Interviewer: Our target is a response regulator from Cyanophyceae, and we're looking at a nanobody against it.
Target sequence: MITVLVIEDNLDFQKVLVTWLYLENFFVLTAENGAVGLQMIRTEQPDMVLCDLHMPILNGMSLLKLIRQEPKIASTFFFIMTAGCEDAAYQEAQRYRVDGWIDKSRIWERIPEIIAGRFR
Starting nanobody, numbered sequentially like the target: QVQLVESGGGLVRTGGSLRLSCAASGSLSDKYVLKWYRQAPGLQREWIATISDLRPPKYASSVEGRFTGSRENEETVYLYLNNLEPEDTAVYYCEVLDVERLEQYWGQGTQVTVSS

Backbone model:
């Protein structure tokens, strides 16, 4: 069973996404900010992380940079979710080897594609 | 706080049938997702069914066609186990996600034993 960590501060969106993942038979972990998310990545070592770009305390870009610099979690399968066009942030995320960049409006089709490509 | 109670387990012969129930003692919201799992001795817990109002029921391939889940009311869900085989011997658990509260609950399990 695949474990997905959702890092999202918007609770209404988190609820919809978590419910959808639960229905797709994933084991789902949640964090409301990047700092809680980082600790959970260290302790739970999820198979996949879906992380909002913009969050208080520790944002998605900062979290990506931190995990890539920590050897035990540097290979974490990590995706950034965004609601809009963020060209500069996208280029920076690629420098830190983000595994993908997901428009929130397309998340329901993108997650199945990602899973089929990685966990066949 | 919500507590889940599984019942309906027991001893049955190969080819027999049982009806398991998962009942909530407490207030669940109107919308929830219920999953059935089982765990045989020495094995990992195996997902077997998902029942919700959001989608048609889904089953693991190991039980598809033999097991059927149905929702009796807002607090009770059944799992009908038909054409049972010795390999179905396990403790059967229900798990619920309360969709409105994003809270998960587990039952303590009910034993199913299928004899030759």
């Amino acid at each position: 069973m695949i474990t997905v960590l959702v890092i999202e501060d918007n609770l209404d969106f988190q609820k919809v996404l978590v419910t959808w993942l639960y229905l797709e038979n994933f084991f789902v972990l949640t964090a409301e900010n990047g700092a809680v998310g980082l600790q959970m990545i260290r302790t739970e070592q999820p198979d996949m992380v879906l992380c909002d770009l913009h969050m208080p305390i520790l944002n998605g870009m900062s979290l990506l940079k931190l995990i890539r610099q920590e050897p035990k979690i540097a290979s974490t399968f990590f995706f950034i979710m965004t609601a809009g066009c963020e060209d500069a942030a996208y280029q920076e995320a690629q420098r830190y080897r983000v595994d993908g960049w997901i428009d929130k409006s397309r998340i329901w089709e993108r997650i199945p594609e990602i899973i089929a490509g990685r966990f066949r | 706080q919500v507590q889940l109670v599984e019942s309906g387990g027991g001893l049955v012969r190969t080819g027999g049938s049982l009806r398991l129930s998962c009942a909530a003692s407490g207030s669940l919201s109107d919308k929830y997702v219920l999953k059935w799992y089982r765990q045989a001795p020495g094995l990992q817990r195996e997902w077997i069914a998902t029942i919700s109002d959001l989608r048609p029921p889904k089953y693991a391939s190991s039980v598809e066609g033999r097991f059927t889940g149905s929702r009796e009311n807002e607090e009770t869900v059944y799992l009908y186990l038909n054409n049972l085989e010795p390999e179905d011997t396990a403790v059967y658990y229900c798990e619920v996600l309360d969709v409105e509260r994003l809270e998960q609950y587990w039952g303590q399990g009910t034993q199913v034993t299928v004899s030759s």
Every effect we discuss rests on how a structure prediction model scores the interface, so structures and outcomes alike are computed, not measured. The first design carries two mutations: L54Y in the second binding loop, CDR2, and L102Y in the third, CDR3. Do L54Y and L102Y reduce the binder's predicted affinity for the target?

Designer: Yes, they're predicted to reduce it, so the starting nanobody remains the parent. There, L54 rests against the target's L23, and L102 against K15 and V18. With both tyrosines in place, the model no longer settles on a reliable arrangement. Tyrosine is bulkier and more polar than leucine, which may suit these greasy contacts poorly, but the pair can't be separated.

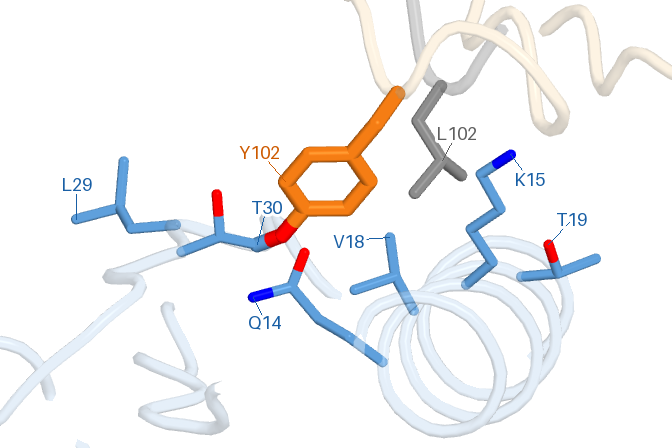
L102Y near the target's K15, V18 and L29, with the old side chain in gray, the new one in orange and target residues in blue. Each close-up shows one of several predicted models, with close polar atoms joined by dashes; only those that persist from model to model count as bonds in the text.

Interviewer: Next come three neighbours in CDR3: E95D, V96I and L97W. Would this variant be a stronger or a weaker candidate for binding the target?

Designer: Weaker, by prediction, and the parent stays. In the parent, E95 hydrogen-bonds to the target's Y22 and lies against it, L97 also covers Y22, and V96 only grazes it. None of the three replacements gets a dependable placement. Shortening the acid at 95 may disturb the hydrogen bond, though any of the three mutations could be responsible.

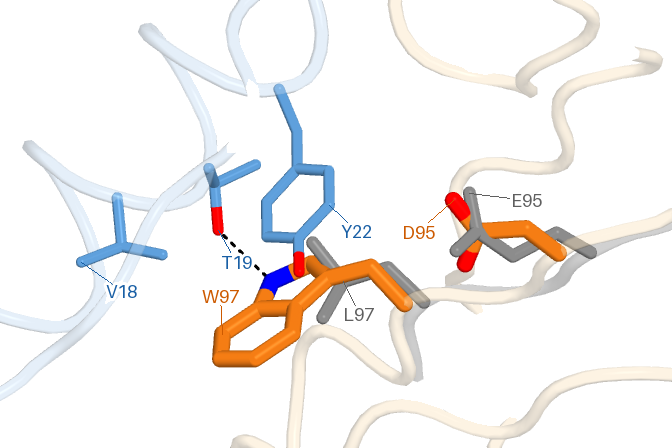
E95D and L97W beside the target's V18, T19 and Y22.

Interviewer: Now V33P in CDR1, together with V96Y in CDR3. Does the pair weaken the predicted interaction between binder and target?

Designer: Yes, the interaction is predicted to weaken, and the parent is kept. V33 touches the target's Y22 and L23, while V96 has only marginal contact with Y22. The new interface is too uncertain to read contacts from. Proline restricts the backbone, so it may disturb the loop that presents V33, but the tyrosine could equally matter.

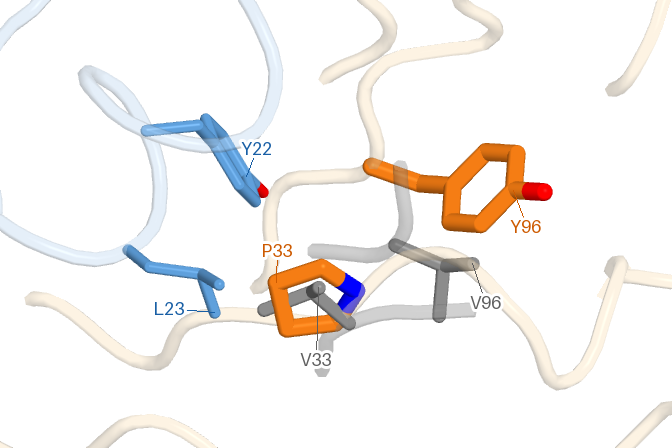
V33P and V96Y facing the target's Y22 and L23.

Interviewer: A single mutation this time: L97S, in CDR3. What does it do to binding?

Designer: It's predicted to weaken binding, and the parent is unchanged. L97 lies on the target's Y22. Serine is small and polar, so it probably gives up much of that hydrophobic contact. The model can't place the serine variant convincingly, but with only one change, the loss belongs to this substitution.

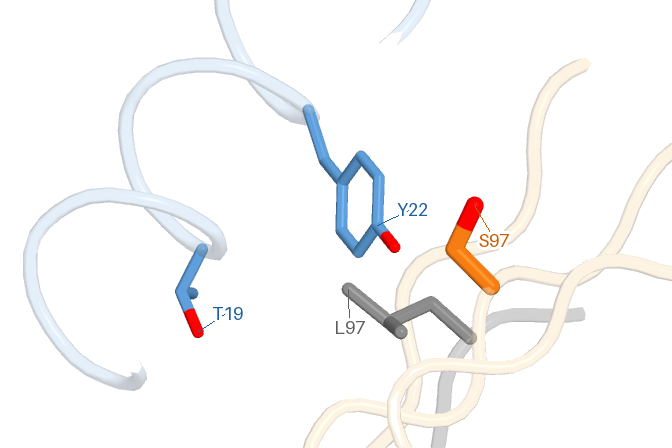
L97S near the target's T19 and Y22.

Interviewer: Staying in CDR3, assume E100D and L102W were introduced. Is binding to the target predicted to drop?

Designer: Yes, it's predicted to drop, so the parent stands. E100 forms a salt bridge with the target's K15, and L102 nestles against K15 and V18. Aspartate keeps the negative charge but has a shorter reach, which may cost the salt bridge. Tryptophan's extra bulk is the other suspect, and no trustworthy pose exists to decide between them.

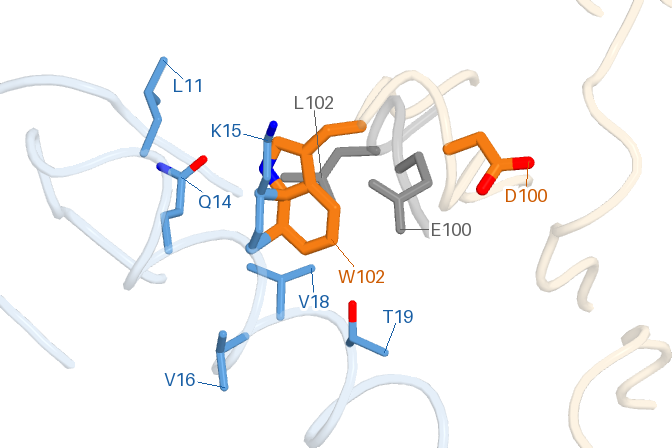
E100D and L102W around the target's K15, V16 and V18.

Interviewer: Is the combination of L97M and V99P, both in CDR3, an upgrade?

Designer: No, a predicted downgrade, and the parent is retained. L97 contacts the target's Y22, and V99 contacts T19. Methionine is still hydrophobic, so proline's constraint on the loop looks the likelier problem. That's only an inference: the two were changed together, and the model is unsure where either new side chain goes.

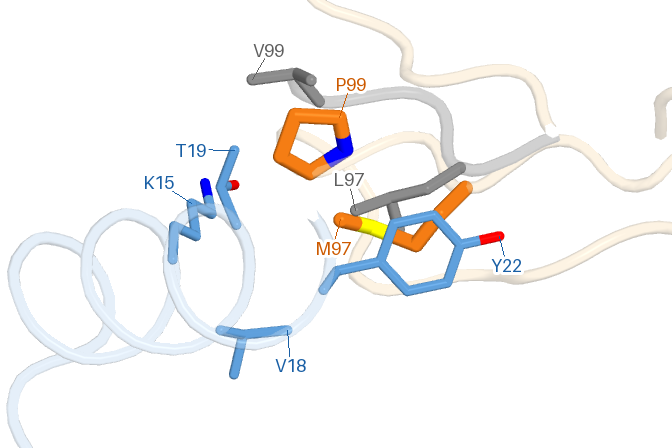
L97M and V99P near the target's K15, T19 and Y22.

Interviewer: The next design pairs K31E in CDR1 with Q104K at the far end of CDR3. Do they reduce the binder's affinity for the target?

Designer: No, they're predicted to raise it, and this design becomes the new parent. Position 31 has no lasting contact with the target before or after. At 104, glutamine merely brushes the target's Y22, whereas lysine lies against it. That added contact may help, but K31E came along too, so the gain can't be assigned to Q104K alone.

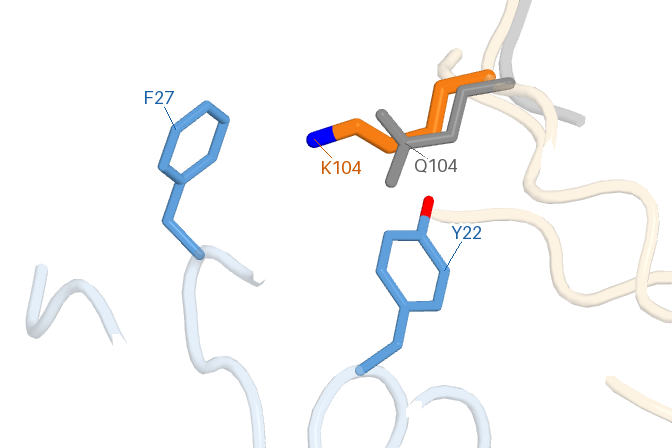
Q104K beside the target's Y22 and F27.

Interviewer: Take that parent and add R55M in CDR2 and E95F in CDR3. Would the variant be a stronger or a weaker candidate for binding the target?

Designer: Much weaker, according to the prediction, so the parent holds. R55 lies along the target's L23 and makes a salt bridge with E24, while E95 hydrogen-bonds to Y22. Methionine and phenylalanine are uncharged and can't replace those polar interactions, which may explain the large drop. How much each contributes is unknown, as the new pose isn't reliable.

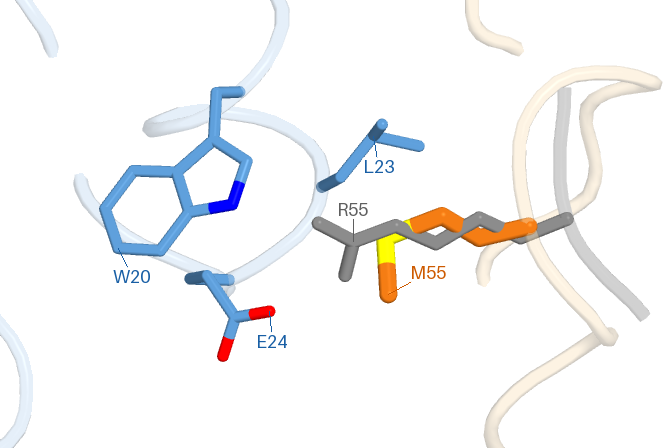
R55M near the target's W20, L23 and E24.

Interviewer: Another single mutation: E100R, which reverses the charge in CDR3. Does it weaken the interaction between the binder and the target?

Designer: Yes, the predicted interaction weakens greatly, and the parent remains. In this parent, E100 pairs with the target's K15 through a salt bridge. Arginine would set positive against positive there, a plausible source of the loss. The model finds no arrangement it trusts for the variant.

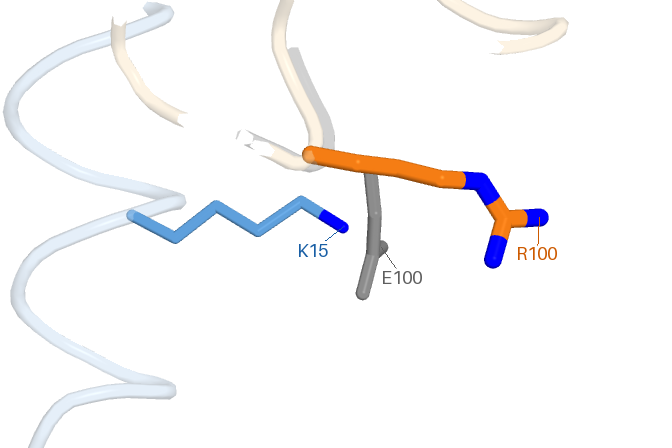
E100R facing the target's K15.

Interviewer: Now three mutations: L54Q and R55W in CDR2, plus K104E in CDR3. What do they do to binding?

Designer: They're predicted to weaken it severely, leaving the parent in place. L54 and R55 both cover the target's L23, R55 also pairs with E24, and K104 lies on Y22. Putting polar glutamine at 54 may cost hydrophobic contact, but all three parent interactions are disturbed at once. With no credible pose for the variant, blame can't be divided.

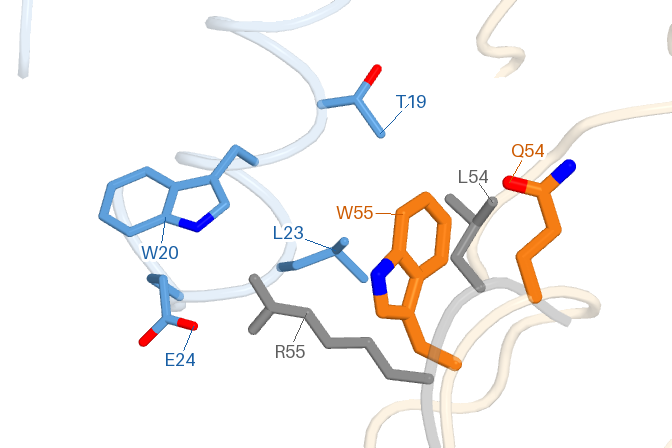
L54Q and R55W near the target's W20, L23 and E24.

Interviewer: Assume E31I in CDR1 and L97F and L102G in CDR3 were introduced. Is binding to the target predicted to drop?

Designer: Yes, it's predicted to drop a long way, and the parent stays. E31 has no stable contact to lose. L97 touches the target's Y22, and L102 touches K15 and V18. Glycine has no side chain to fill L102's place, so it may be a major cause. The design doesn't isolate L97F, and its modelled interface is too doubtful to help.

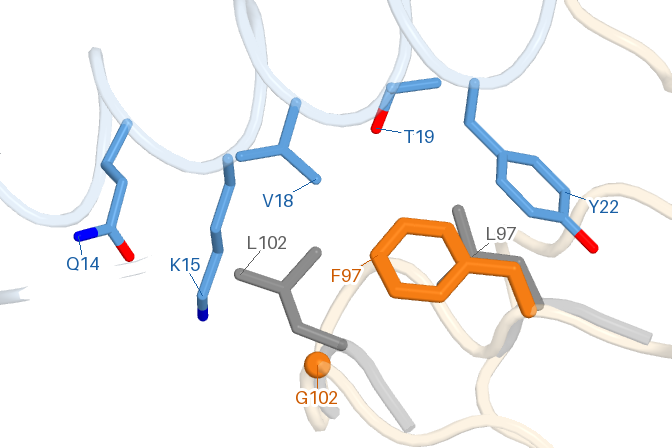
L97F and L102G around the target's K15, V18 and Y22.

Interviewer: The next design brings R55F in CDR2 together with L97F and E100R in CDR3. Is it an upgrade?

Designer: Yes, a predicted upgrade, and it becomes the parent. The whole pose shifts. F55 gives up the salt bridge with the target's E24 but spreads over V16, T19, W20 and L23. F97 still covers Y22. R100 loses the salt bridge with K15, yet hydrogen-bonds to the backbone of L11 and lies against L11 and K15, despite the like charge.

Elsewhere, D30 gains a salt bridge with K15, E31 now touches K15, and L54 reaches V16. K35 loses its hydrogen bonds to N25 and the Y22 backbone, and W47 leaves N25. The broader hydrophobic contact at 55 may help pay for those losses, but the gain belongs to the trio.

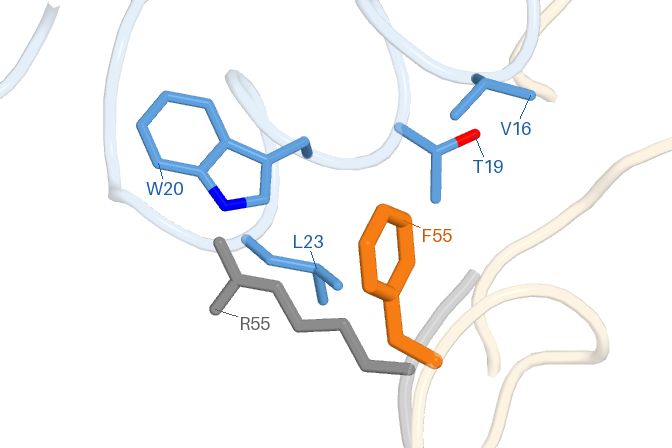
R55F near the target's V16, T19, W20 and L23, with the old binder laid onto the new pose.

Interviewer: From that parent, does combining L54I in CDR2 with F97W in CDR3 reduce the binder's affinity for the target?

Designer: Yes, it's predicted to reduce it sharply, so the parent is kept. L54 now sits against the target's V16 and T19, and F97 against Y22. Both replacements are hydrophobic, so polarity isn't the obvious issue; a change of shape or size may be. The model offers no firm placement for either.

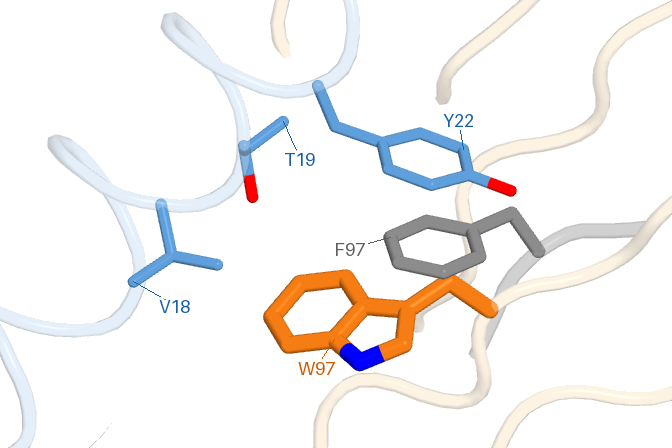
F97W beside the target's V18, T19 and Y22.

Interviewer: On its own, K35I replaces a charged residue in CDR1. Would the variant be a stronger or a weaker candidate for binding the target?

Designer: Far weaker, by prediction, and the parent stays. In the shifted pose, K35 has no hydrogen bond to the target, but its side chain still lies against Y22. Isoleucine is hydrophobic too, so the recorded contact doesn't fully explain such a large loss. Losing the positive charge may matter, but the variant's pose is too uncertain to show how.

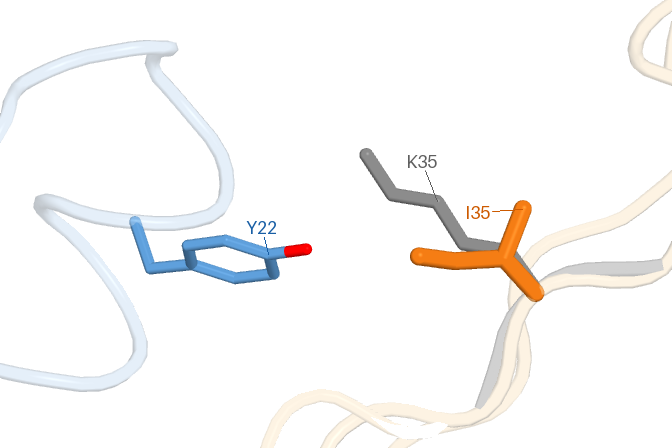
K35I near the target's Y22, with the variant laid onto the earlier design's pose.

Interviewer: Back to CDR2 with S52N alone. Does it weaken the interaction between the binder and the target?

Designer: No, the interaction is predicted to tighten, and this design becomes the parent. S52 has only fleeting contact with the target's L23; N52 has similarly light contact with L23 and T19. Asparagine's larger side chain may reach a little further, but contacts this slight don't really account for the gain.

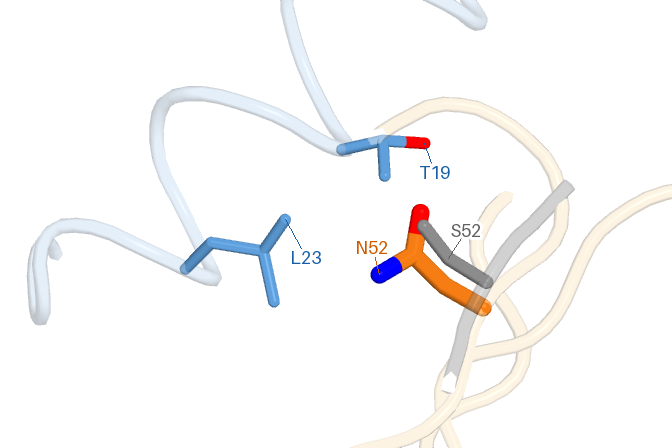
S52N near the target's T19 and L23.

Interviewer: Next, R100Q in CDR3, again a single mutation. What does it do to binding?

Designer: It's predicted to weaken binding, so the parent remains. R100 hydrogen-bonds to the backbone of the target's L11 and lies along L11 and K15. Q100 is left without a lasting contact. Glutamine is shorter and uncharged, so it probably can't span the same ground. In this pose, arginine appears useful even with K15's like charge nearby.

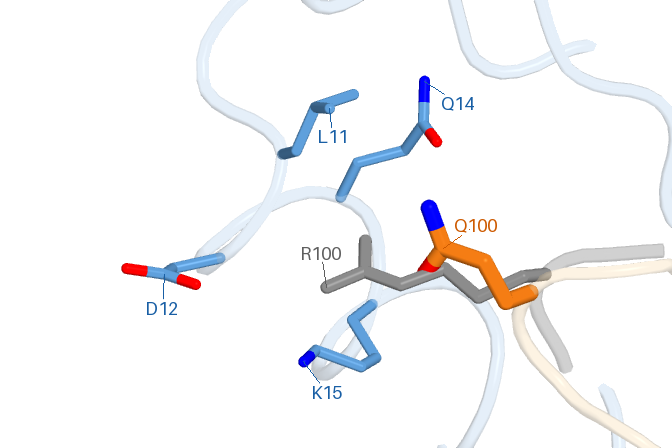
R100Q near the target's L11, D12 and K15.

Interviewer: Assume D30V in CDR1 and F97Y and L102Y in CDR3 were introduced. Is binding to the target predicted to drop?

Designer: Yes, a large drop is predicted, and the parent stands. D30 makes a salt bridge with the target's K15, F97 covers Y22, and L102 now rests on L29 and T30. Valine has no charge to offer K15, which may be part of the damage. The two tyrosines may contribute as well, and the model gives no solid pose to separate the effects.

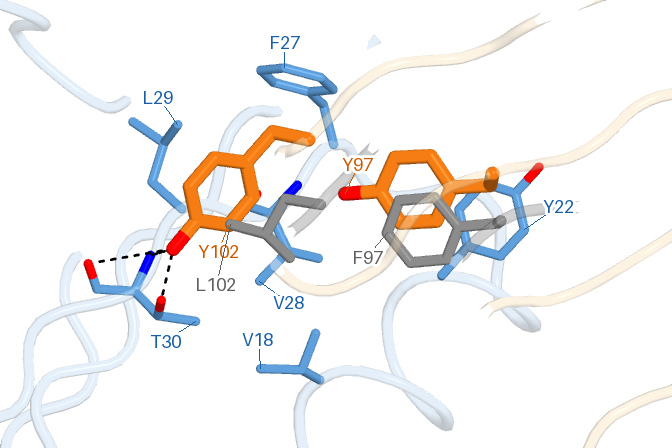
F97Y and L102Y near the target's Y22, L29 and T30.

Interviewer: Is F97I, by itself, an upgrade?

Designer: No, a steep predicted downgrade, and the parent is unchanged. F97 lies on the target's Y22. Isoleucine stays hydrophobic but lacks an aromatic ring, so it may match Y22 less well. The variant's own contacts can't be read with confidence, but the loss is tied to this one substitution.

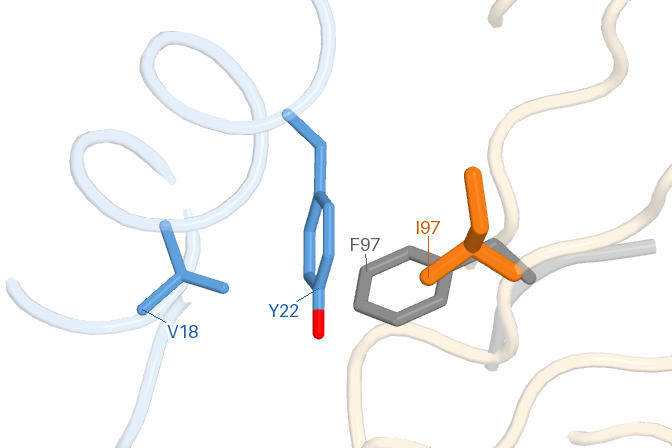
F97I beside the target's V18 and Y22.

Interviewer: The last design combines N52R in CDR2 with F97L and R100H in CDR3. Does it reduce the binder's affinity for the target?

Designer: Yes, it's predicted to reduce it greatly, and the parent survives. N52 only skims the target's T19 and L23, F97 covers Y22, and R100 engages L11 and K15. Histidine is shorter than arginine and may not keep R100's contacts. The other two mutations may also hurt, and the uncertain pose leaves their shares open.

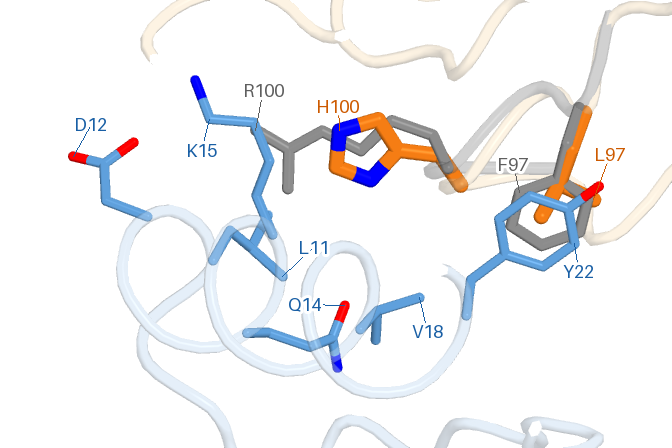
F97L and R100H near the target's L11, K15 and Y22, with the variant laid onto the earlier design's pose.

Interviewer: So which design finishes as the overall best?

Designer: The one with S52N added to K31E, Q104K, R55F, L97F and E100R. It's predicted to be far better than the start, though confidence in its interface is only moderate.
Best design: QVQLVESGGGLVRTGGSLRLSCAASGSLSDEYVLKWYRQAPGLQREWIATINDLFPPKYASSVEGRFTGSRENEETVYLYLNNLEPEDTAVYYCEVFDVRRLEKYWGQGTQVTVSS

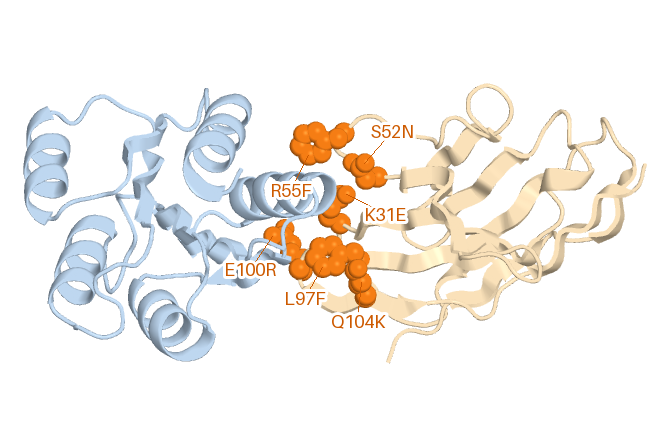
The whole complex, with the target in pale blue, the binder in pale orange and the side chains that differ from the start as orange spheres.

Interviewer: What does this target want from a binder?

Designer: The predictions favor a hydrophobic core around the target's Y22, with charged and polar contacts at its edge. Position 97 should cover Y22: phenylalanine suits the final pose, where isoleucine alone fails badly. Leucine served in the original pose, where serine alone was worse. F55 spans V16, T19, W20 and L23, but its benefit was seen only alongside L97F and E100R.

Leucine is the safest choice at 54 and 102, since every replacement tried there lost, though always in company. Keep K35, and keep E95 for its hydrogen bond to Y22. K104 adds contact with Y22, while D30 offers K15 a negative charge; neither effect was isolated.

Position 100 depends on the pose. Glutamate suited the original one, where arginine alone was much worse; in the shifted one, arginine reaches L11 and beats glutamine. So judge a charge swap together with its surroundings. Be wary of proline at 33 or 99, where V33 and V99 make hydrophobic contacts, although neither proline was tested alone. And N52 is worth keeping, even though its light contacts don't explain why.